Client: The target is a CinA C-terminal domain-containing protein from Micrococcales, possibly just one domain of it: MTLAADLVAELTRRRLTVAVAESLTGGALVSELVSVPGASAVVRGGVVAYQTELKHTLLGVDAELLARHGPVHPDVAASMATGVRDRLAADGHPADIGLATTGVAGPDPQSGHEPGTVFVGLAVPGGVRVVSLSLTGDRQAIRNATVSESLAVLDRWLVETRE

My starting design is a 74-residue minibinder: QPARYHEFPYLEVDGALFPLPPPDALPDGVTVDLRVQLGGRRFEAPMSSAVLRDSAALRARAREYAREFARELR

A model of the two together, with the target as the first chain:
């Protein structure tokens, strides 16, 4: 059983929905969740806000924040996670959980950040957190590790809140 | 596998997102200007260190700011 399968099963049990906002992962994070049979019960979908401006226009991240700090910043990841819940509302109901990725896959640095600098945003009932990652490897290894670590961030919250 | 892991906490109240400074780094008697995100904009929310250390006071003050900023967005 994959971590994604475990997550879909637990989210289903708790009747929690998840929306995904991606940058460097390019859709691979939501794809991993959707690969699980029955994911449509809990996965609202995903937004790939790859260009910096699209983080503002698609997800509502503050434009001045993006101009000042660029797309790779903990506040940007937090805002992507909170924003995607509302933007993927169904029947007037935001998703319960937002899961977001932004960072530098490489091979070149971006905006003063080395490849492997990644922020994972998690917005859940009761709080928001951002996890900073320092990953190693080539572009695809960094993207793959970001997917795995983002699922682990969500899993850690589910474990923490298991009664 | 990540080489390092670090977490940044935020408080969300009425749609407004408050970044929280590390509480043990704040001296007594200071005011911190929090950069709050709401409605695709950023606002400044000064809070005293005393408020930031008191969970109930923090949530109450954050709710007051969130209501003020929501009115400014209209």
């Amino acid at each position: 059983m994959t971590l994604a399968a475990d997550l879909v099963a637990e989210l289903t049990r708790r009747r929690l929905t998840v929306a995904v906002a991606e940058s460097l992962t390019g859709g691979a994070l939501v794809s991993e969740l959707v690969s699980v049979p029955g994911a449509s019960a809990v996965v609202r979908g995903g937004v790939v806000a790859y260009q910096t401006e699209l983080k503002h226009t698609l997800l509502g991240v503050d434009a001045e924040l993006l101009a000042r700090h660029g797309p790779v910043h903990p506040d940007v990841a937090a805002s992507m996670a909170t924003g995607v819940r509302d933007r993927l509302a169904a029947d007037g109901h935001p998703a319960d959980i937002g899961l977001a990725t932004t960072g530098v896959a490489g091979p070149d640095p971006q905006s003063g950040h080395e490849p492997g600098t990644v922020f994972v945003g998690l917005a859940v009932p009761g709080g928001v957190r951002v996890v900073s990652l320092s990953l190693t490897g080539d572009r695809q290894a960094i993207r793959n590790a970001t997917v795995s670590e983002s699922l682990a961030v969500l899993d850690r919250w589910l474990v923490e809140t298991r009664e | 596998q990540p080489a390092r892991y670090h977490e940044f906490p935020y408080l969300e109240v009425d749609g407004a997102l408050f970044p929280l400074p590390p509480p043990d780094a704040l001296p007594d008697g200071v005011t911190v200007d929090l950069r709050v995100q709401l409605g695709g904009r950023r606002f400044e929310a000064p809070m005293s260190s005393a408020v930031l250390r008191d969970s109930a006071a923090l949530r109450a003050r954050a709710r007051e700011y969130a209501r003020e900023f929501a009115r400014e967005l209209r």

Where does it sit?

Consultant: The binder's first strand pairs with the target strand running through Val128, Val130 and Ser132. Binder Phe8 and Tyr10 reach toward target Pro74 and Asp75, and binder Leu17 lies against a target helix at Ala78 and Thr82. Binder Glu7 and Glu12 form salt bridges with target Arg129 and Arg85, respectively. All structures and binding changes here are computed predictions, unconfirmed by measurement.

Client: What happens with p.Glu7Lys + p.Arg42Gln?

Consultant: This variant scores far below the starting design, which remains the incumbent. Binder Glu7 pairs with target Arg129, while binder Arg42 rests on target Asp62 and Leu65. Lysine would bring two positive charges together, but no reliable pose emerges, so the new contacts are unknown.

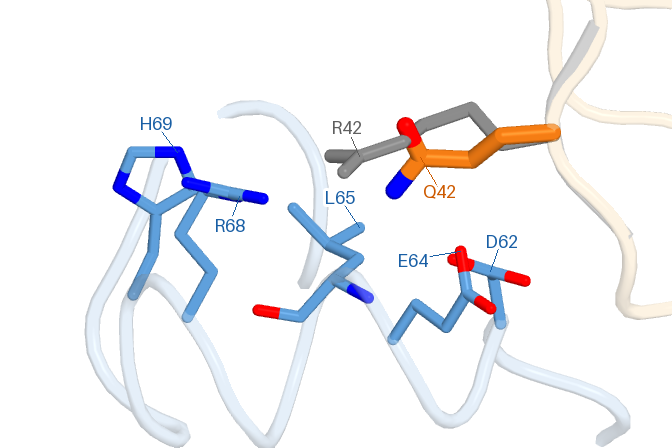
The p.Arg42Gln mutation overlaid on the earlier pose near target Asp62, Leu65 and Arg68, with the old side chain gray, the new one orange and target residues blue. Each close-up shows one of several predicted models, with close polar atoms joined by dashes; the discussion ignores those that don't recur across predictions.

Client: And p.Pro9His?

Consultant: It scores above the incumbent and replaces it. Binder Pro9 only grazes target Val128, and histidine grazes that residue and Arg129. Binder Glu7 trades its Arg129 salt bridge for packing on target Val131, and binder Phe8 loses target Phe119. These contacts do not explain the gain, though removing proline may help the pairing strand keep a regular shape.

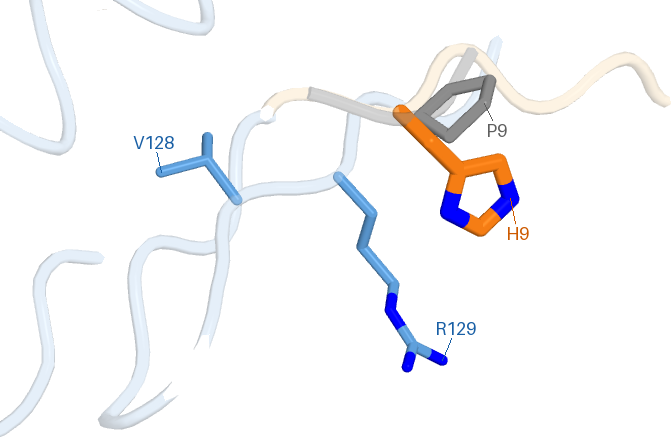
The p.Pro9His mutation beside target Val128 and Arg129.

Client: What about p.Glu7Lys alone?

Consultant: That scores far below the incumbent. Where binder Glu7 packs on target Val131, lysine sits near the positive target Arg129, and the pose shifts. Charge repulsion is the likely cause.

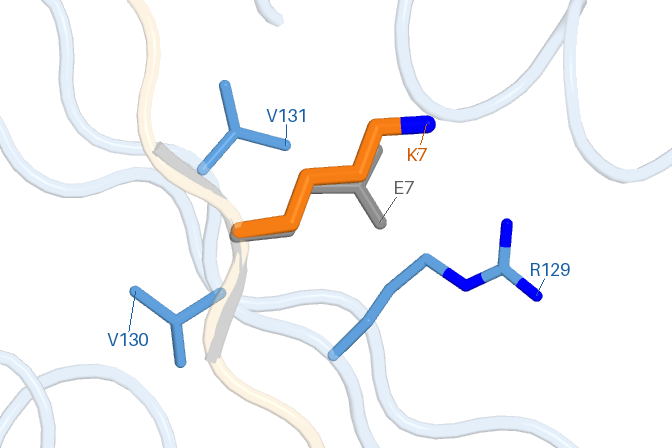
The p.Glu7Lys mutation with target Arg129, Val130 and Val131.

Client: How does p.Leu17Tyr + p.Arg41Leu fare?

Consultant: The pair scores far below the incumbent. Binder Tyr17 hydrogen-bonds to target Thr82 and reaches Ser79, but gives up leucine's packing on target Val128. Binder Tyr10 also loses hydrogen bonds to the backbone of target Pro74 and Asp75, so the larger ring may be crowding it. Binder position 41 makes only glancing contact either way, though its share cannot be separated.

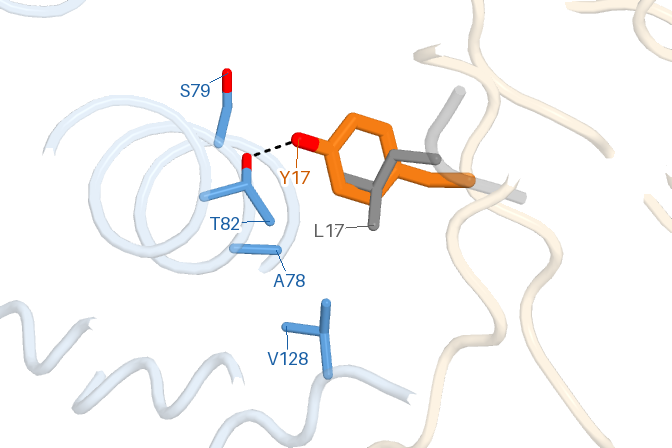
The p.Leu17Tyr mutation among target Ala78, Ser79, Thr82 and Val128.

Client: Take p.Phe8Met + p.Tyr10Met + p.Glu12Asp.

Consultant: It scores far below the incumbent, with no dependable pose. The mutations remove binder rings that cover target Pro74, Ala78 and Val130, along with the tyrosine hydroxyl, and shorten the acid that reaches target Arg85. Flexible methionines probably replace those flat surfaces poorly, but any of the changes could contribute.

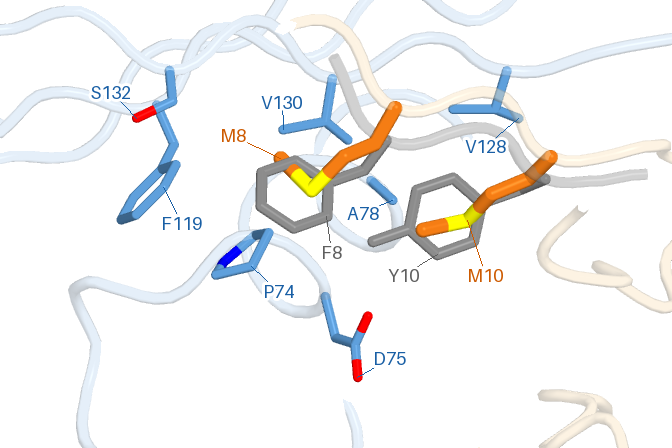
The p.Tyr10Met and p.Phe8Met mutations near target Pro74, Asp75, Val128 and Val130.

Client: And p.Phe8Tyr + p.Gln37Met?

Consultant: This one scores above the incumbent, and both mutations carry forward. Binder Tyr8 preserves the packing on target Pro74 and Val130 and the backbone hydrogen bond to Val130. Binder Met37 settles against target Asp75, which glutamine only brushes in the preceding design. Keeping the ring while adding packing may be what helps, but neither mutation is tested alone.

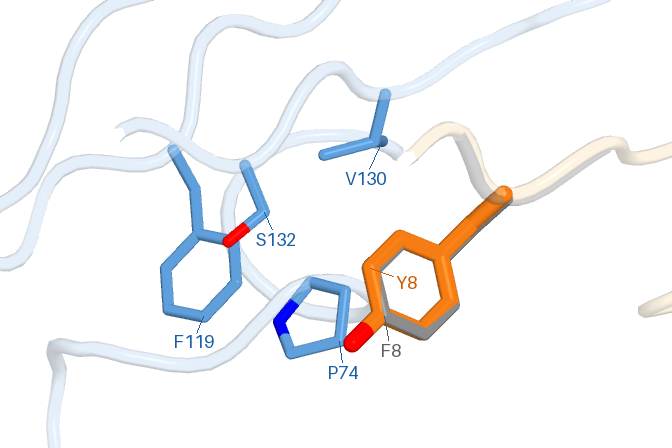
The p.Phe8Tyr mutation with target Pro74, Phe119 and Val130.

Client: What does p.Arg4Lys + p.Glu7Val do?

Consultant: It scores level with the incumbent and is not kept. Binder position 4 stays marginal near target Ser132, and Val7 has only light contact where glutamate packs on target Val131. Elsewhere, binder Glu12 gains a backbone hydrogen bond to target Gly126, and binder Arg42 a salt bridge to target Glu64. An acid at binder position 7 thus seems dispensable here, even though lysine is poorly tolerated.

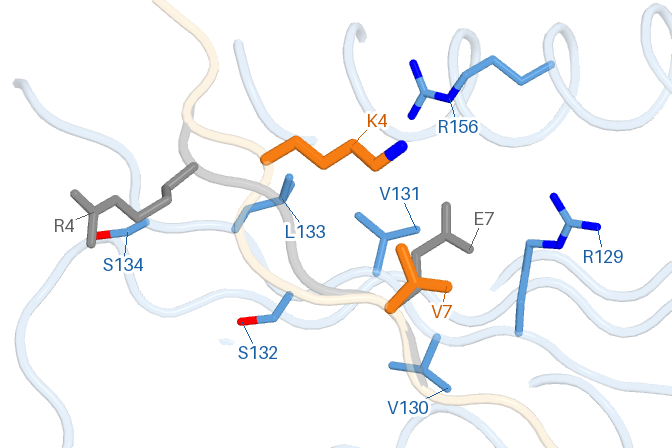
The p.Glu7Val and p.Arg4Lys mutations along target Arg129 to Ser134.

Client: How about p.Tyr5Arg + p.His6Arg + p.Asp33Pro?

Consultant: The trio scores above the incumbent and takes its place. Binder Arg5 keeps tyrosine's packing on target Val131, loses Leu133, and turns a hydrogen bond with target Glu149 into a salt bridge. It lies near the like-charged target Arg156, but binder Glu7 now pairs with that residue. Binder Arg6 retains the backbone bond to target Ser132, and position 33 has no lasting contact before or after. The new charge pairs are a plausible explanation, although no mutation is isolated.

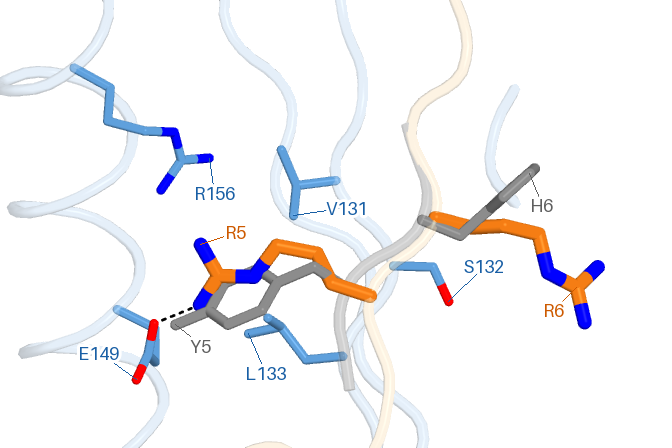
The p.Tyr5Arg and p.His6Arg mutations near target Val131, Ser132, Glu149 and Arg156.

Client: And p.Glu7Asp + p.Tyr8Asp?

Consultant: Together they score far below the incumbent. Binder Asp8 keeps its backbone bond but loses the ring's packing on target Pro74, Phe119 and Val130, a nonpolar patch ill suited to a charge. The shorter binder Asp7 no longer pairs with target Arg156. Binder Arg5 and Arg6 also lose their links to target Glu149 and Ser132, suggesting that this end of the strand loosens.

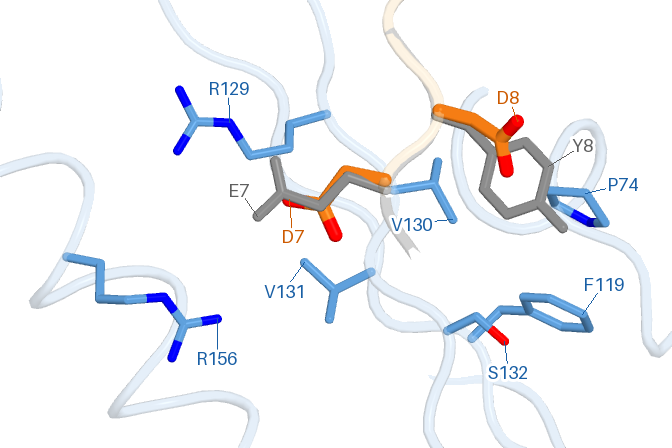
The p.Tyr8Asp and p.Glu7Asp mutations with target Pro74, Phe119, Val130 and Arg156.

Client: What of p.Pro19Ala + p.Leu38Phe + p.Ser55Pro?

Consultant: The variant scores about even with the incumbent, which stays. None of the original residues contacts the target consistently, and of the replacements only Ala19 skims it, at Asp75. Binder Arg35 gains a salt bridge to that target aspartate without evident benefit.

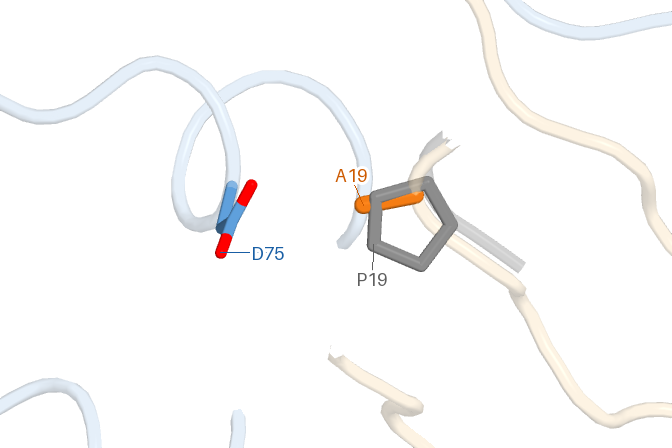
The p.Pro19Ala mutation near target Asp75.

Client: Consider p.Tyr10Glu + p.Glu12Leu + p.Arg35Glu.

Consultant: That combination scores far below the incumbent and yields no trustworthy pose. It removes binder Tyr10's ring and would put an acid beside target Asp75. Leucine cannot keep binder Glu12's salt bridge to target Arg85, and binder position 35 turns negative near target Glu64. Lost packing and repulsion could both be involved.

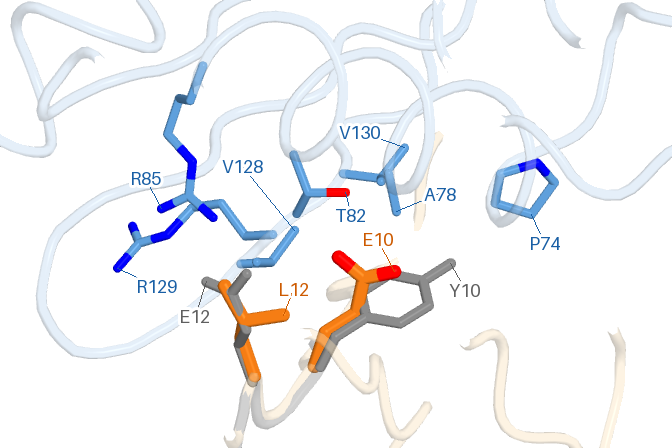
The p.Tyr10Glu and p.Glu12Leu mutations overlaid on the earlier pose, with target Pro74, Ala78, Arg85 and Val128.

Client: And p.Pro19Ala + p.Ala62Gly?

Consultant: It scores on a par with the incumbent, so neither mutation is adopted. Binder Ala19 again skims target Asp75, and binder position 62 stays clear of the interface. Binder Arg35 pairs with target Asp75 and binder Glu12 packs on target Val128, while binder Arg42 leaves target Asp62 and Leu65. These shifts may cancel out or simply matter little.

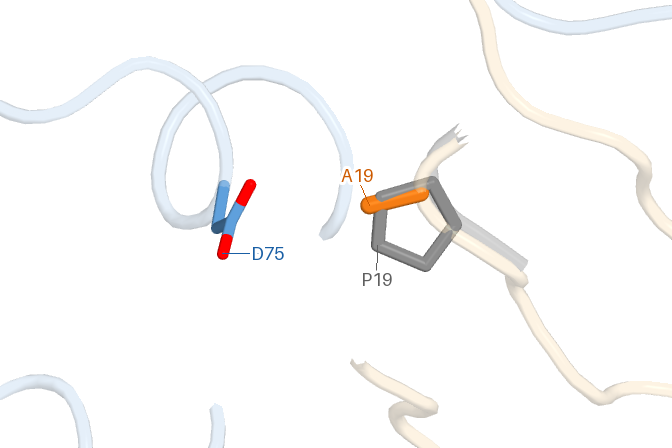
The p.Pro19Ala mutation shown with target Asp75.

Client: Where does p.Arg5Leu + p.Leu17Phe land?

Consultant: It scores far below the incumbent. Binder Leu5 contacts target Ser132 and Ser134 but forfeits the Glu149 salt bridge and Val131 packing. Binder Phe17 keeps target Ala78 and Thr82 yet loses Val128, as tyrosine does, so a ring may fit this spot less well than branched leucine. Either mutation could account for the drop.

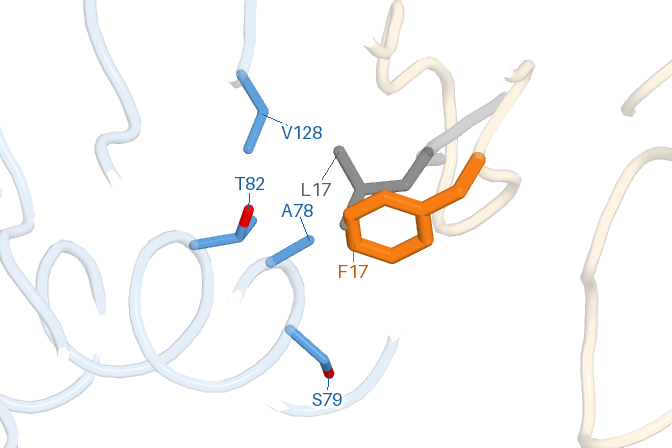
The p.Leu17Phe mutation among target Ala78, Ser79, Thr82 and Val128.

Client: What about p.Arg6Ile + p.Glu12Leu?

Consultant: This pair scores below the incumbent. Binder Ile6 keeps the backbone bond to target Ser132. Binder Leu12 exchanges the salt bridge with target Arg85 for packing on Thr82, Gly127 and Val128 and a backbone bond to Gly126, while binder Leu17 loses target Thr82. The new packing may not repay those losses, though an effect of isoleucine is not excluded.

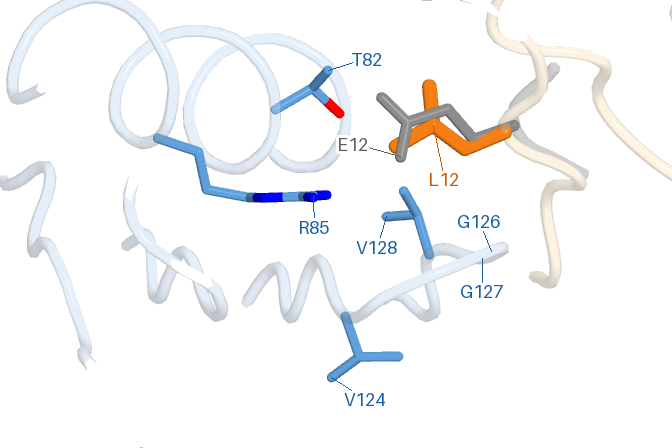
The p.Glu12Leu mutation with target Thr82, Arg85, Gly126 and Val128.

Client: And p.Ala3Ser + p.Tyr10His?

Consultant: The result scores far below the incumbent. Binder position 3 remains at the fringe, near target Ser134. Binder His10 still hydrogen-bonds to target Asp75 and packs on Ala78, but loses tyrosine's bonds to the Pro74 and Asp75 backbone and its packing on Asp75, Val128 and Val130. The smaller ring probably cannot span the site.

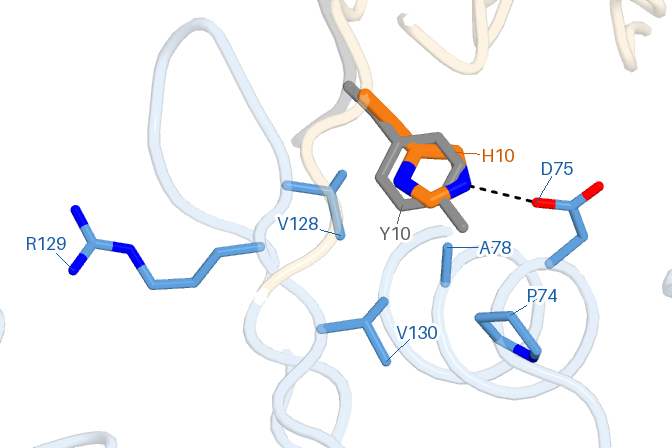
The p.Tyr10His mutation with target Pro74, Asp75, Ala78, Val128 and Val130.

Client: How does p.Tyr10Leu + p.Leu17His do?

Consultant: It scores far below the incumbent, and its placement is too uncertain to read contacts from. Leucine lacks the hydroxyl that binder Tyr10 offers around target Asp75. Histidine would put a polar ring where binder Leu17 meets target Ala78 and Val128. Both changes plausibly disturb the same patch.

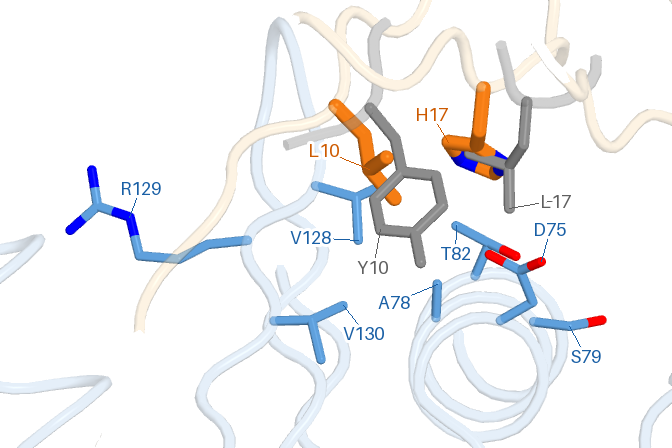
The p.Tyr10Leu and p.Leu17His mutations near target Asp75, Ala78, Thr82 and Val128.

Client: And p.His9Phe + p.Leu17Arg + p.Met37Asp?

Consultant: This variant scores far below the incumbent. Binder Phe9 packs on target Arg129, which histidine only grazes. Binder Arg17 hydrogen-bonds to target Thr82 and still covers Ala78 and Val128, but brings a charge onto nonpolar surface. Binder Asp37 loses methionine's contact with target Asp75, perhaps through repulsion, and binder Tyr10 loses part of its hold there too. A new salt bridge from binder Arg42 to target Asp75 apparently does not compensate.

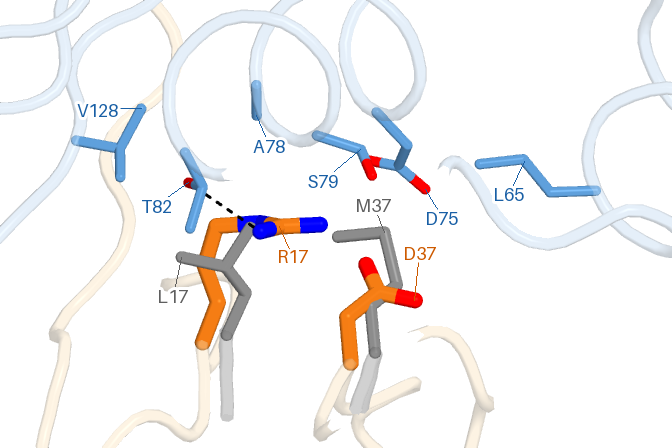
The p.Leu17Arg and p.Met37Asp mutations with target Asp75, Ala78, Thr82 and Val128.

Client: Which design is best overall?

Consultant: The one carrying p.Tyr5Arg + p.His6Arg + p.Phe8Tyr + p.Pro9His + p.Asp33Pro + p.Gln37Met. It scores far above the start, with a confidently predicted interface.

Its sequence is: QPARRREYHYLEVDGALFPLPPPDALPDGVTVPLRVMLGGRRFEAPMSSAVLRDSAALRARAREYAREFARELR

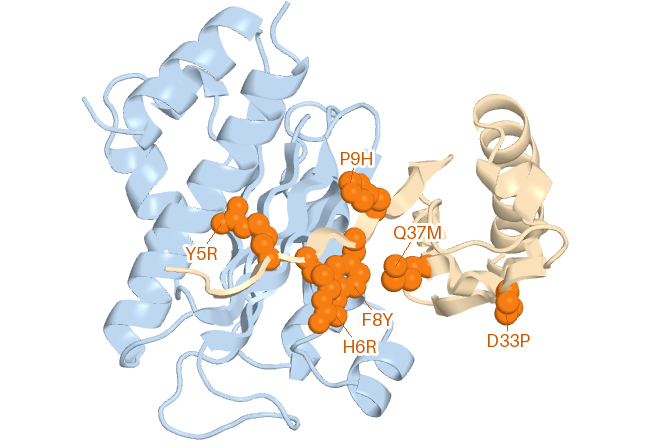
The final complex, with the target pale blue, the binder pale orange and side chains that differ from the start as orange spheres.

Client: So what does this target want from a binder?

Consultant: The predictions favor a strand whose backbone pairs with target Val128, Val130 and Ser132, with histidine preferred to proline at binder position 9. They favor an aromatic ring at binder position 8, over target Pro74 and Val130, and tyrosine at position 10, combining packing with hydrogen bonds around target Asp75. Binder Leu17 suits the space between target Ala78, Thr82 and Val128. Every variant replacing binder Tyr10 or Leu17 scores far lower, though always with other mutations present.

Around that core, the predictions favor binder Arg5 facing target Glu149, binder Glu12 facing target Arg85, and binder Met37 against target Asp75, each on evidence from combined mutations. Binder position 7 accepts glutamate or valine, but lysine there, beside target Arg129, is the clearest thing to avoid. The predictions also caution against acids at binder positions 8, 10 and 37, and against rings or a positive charge at position 17.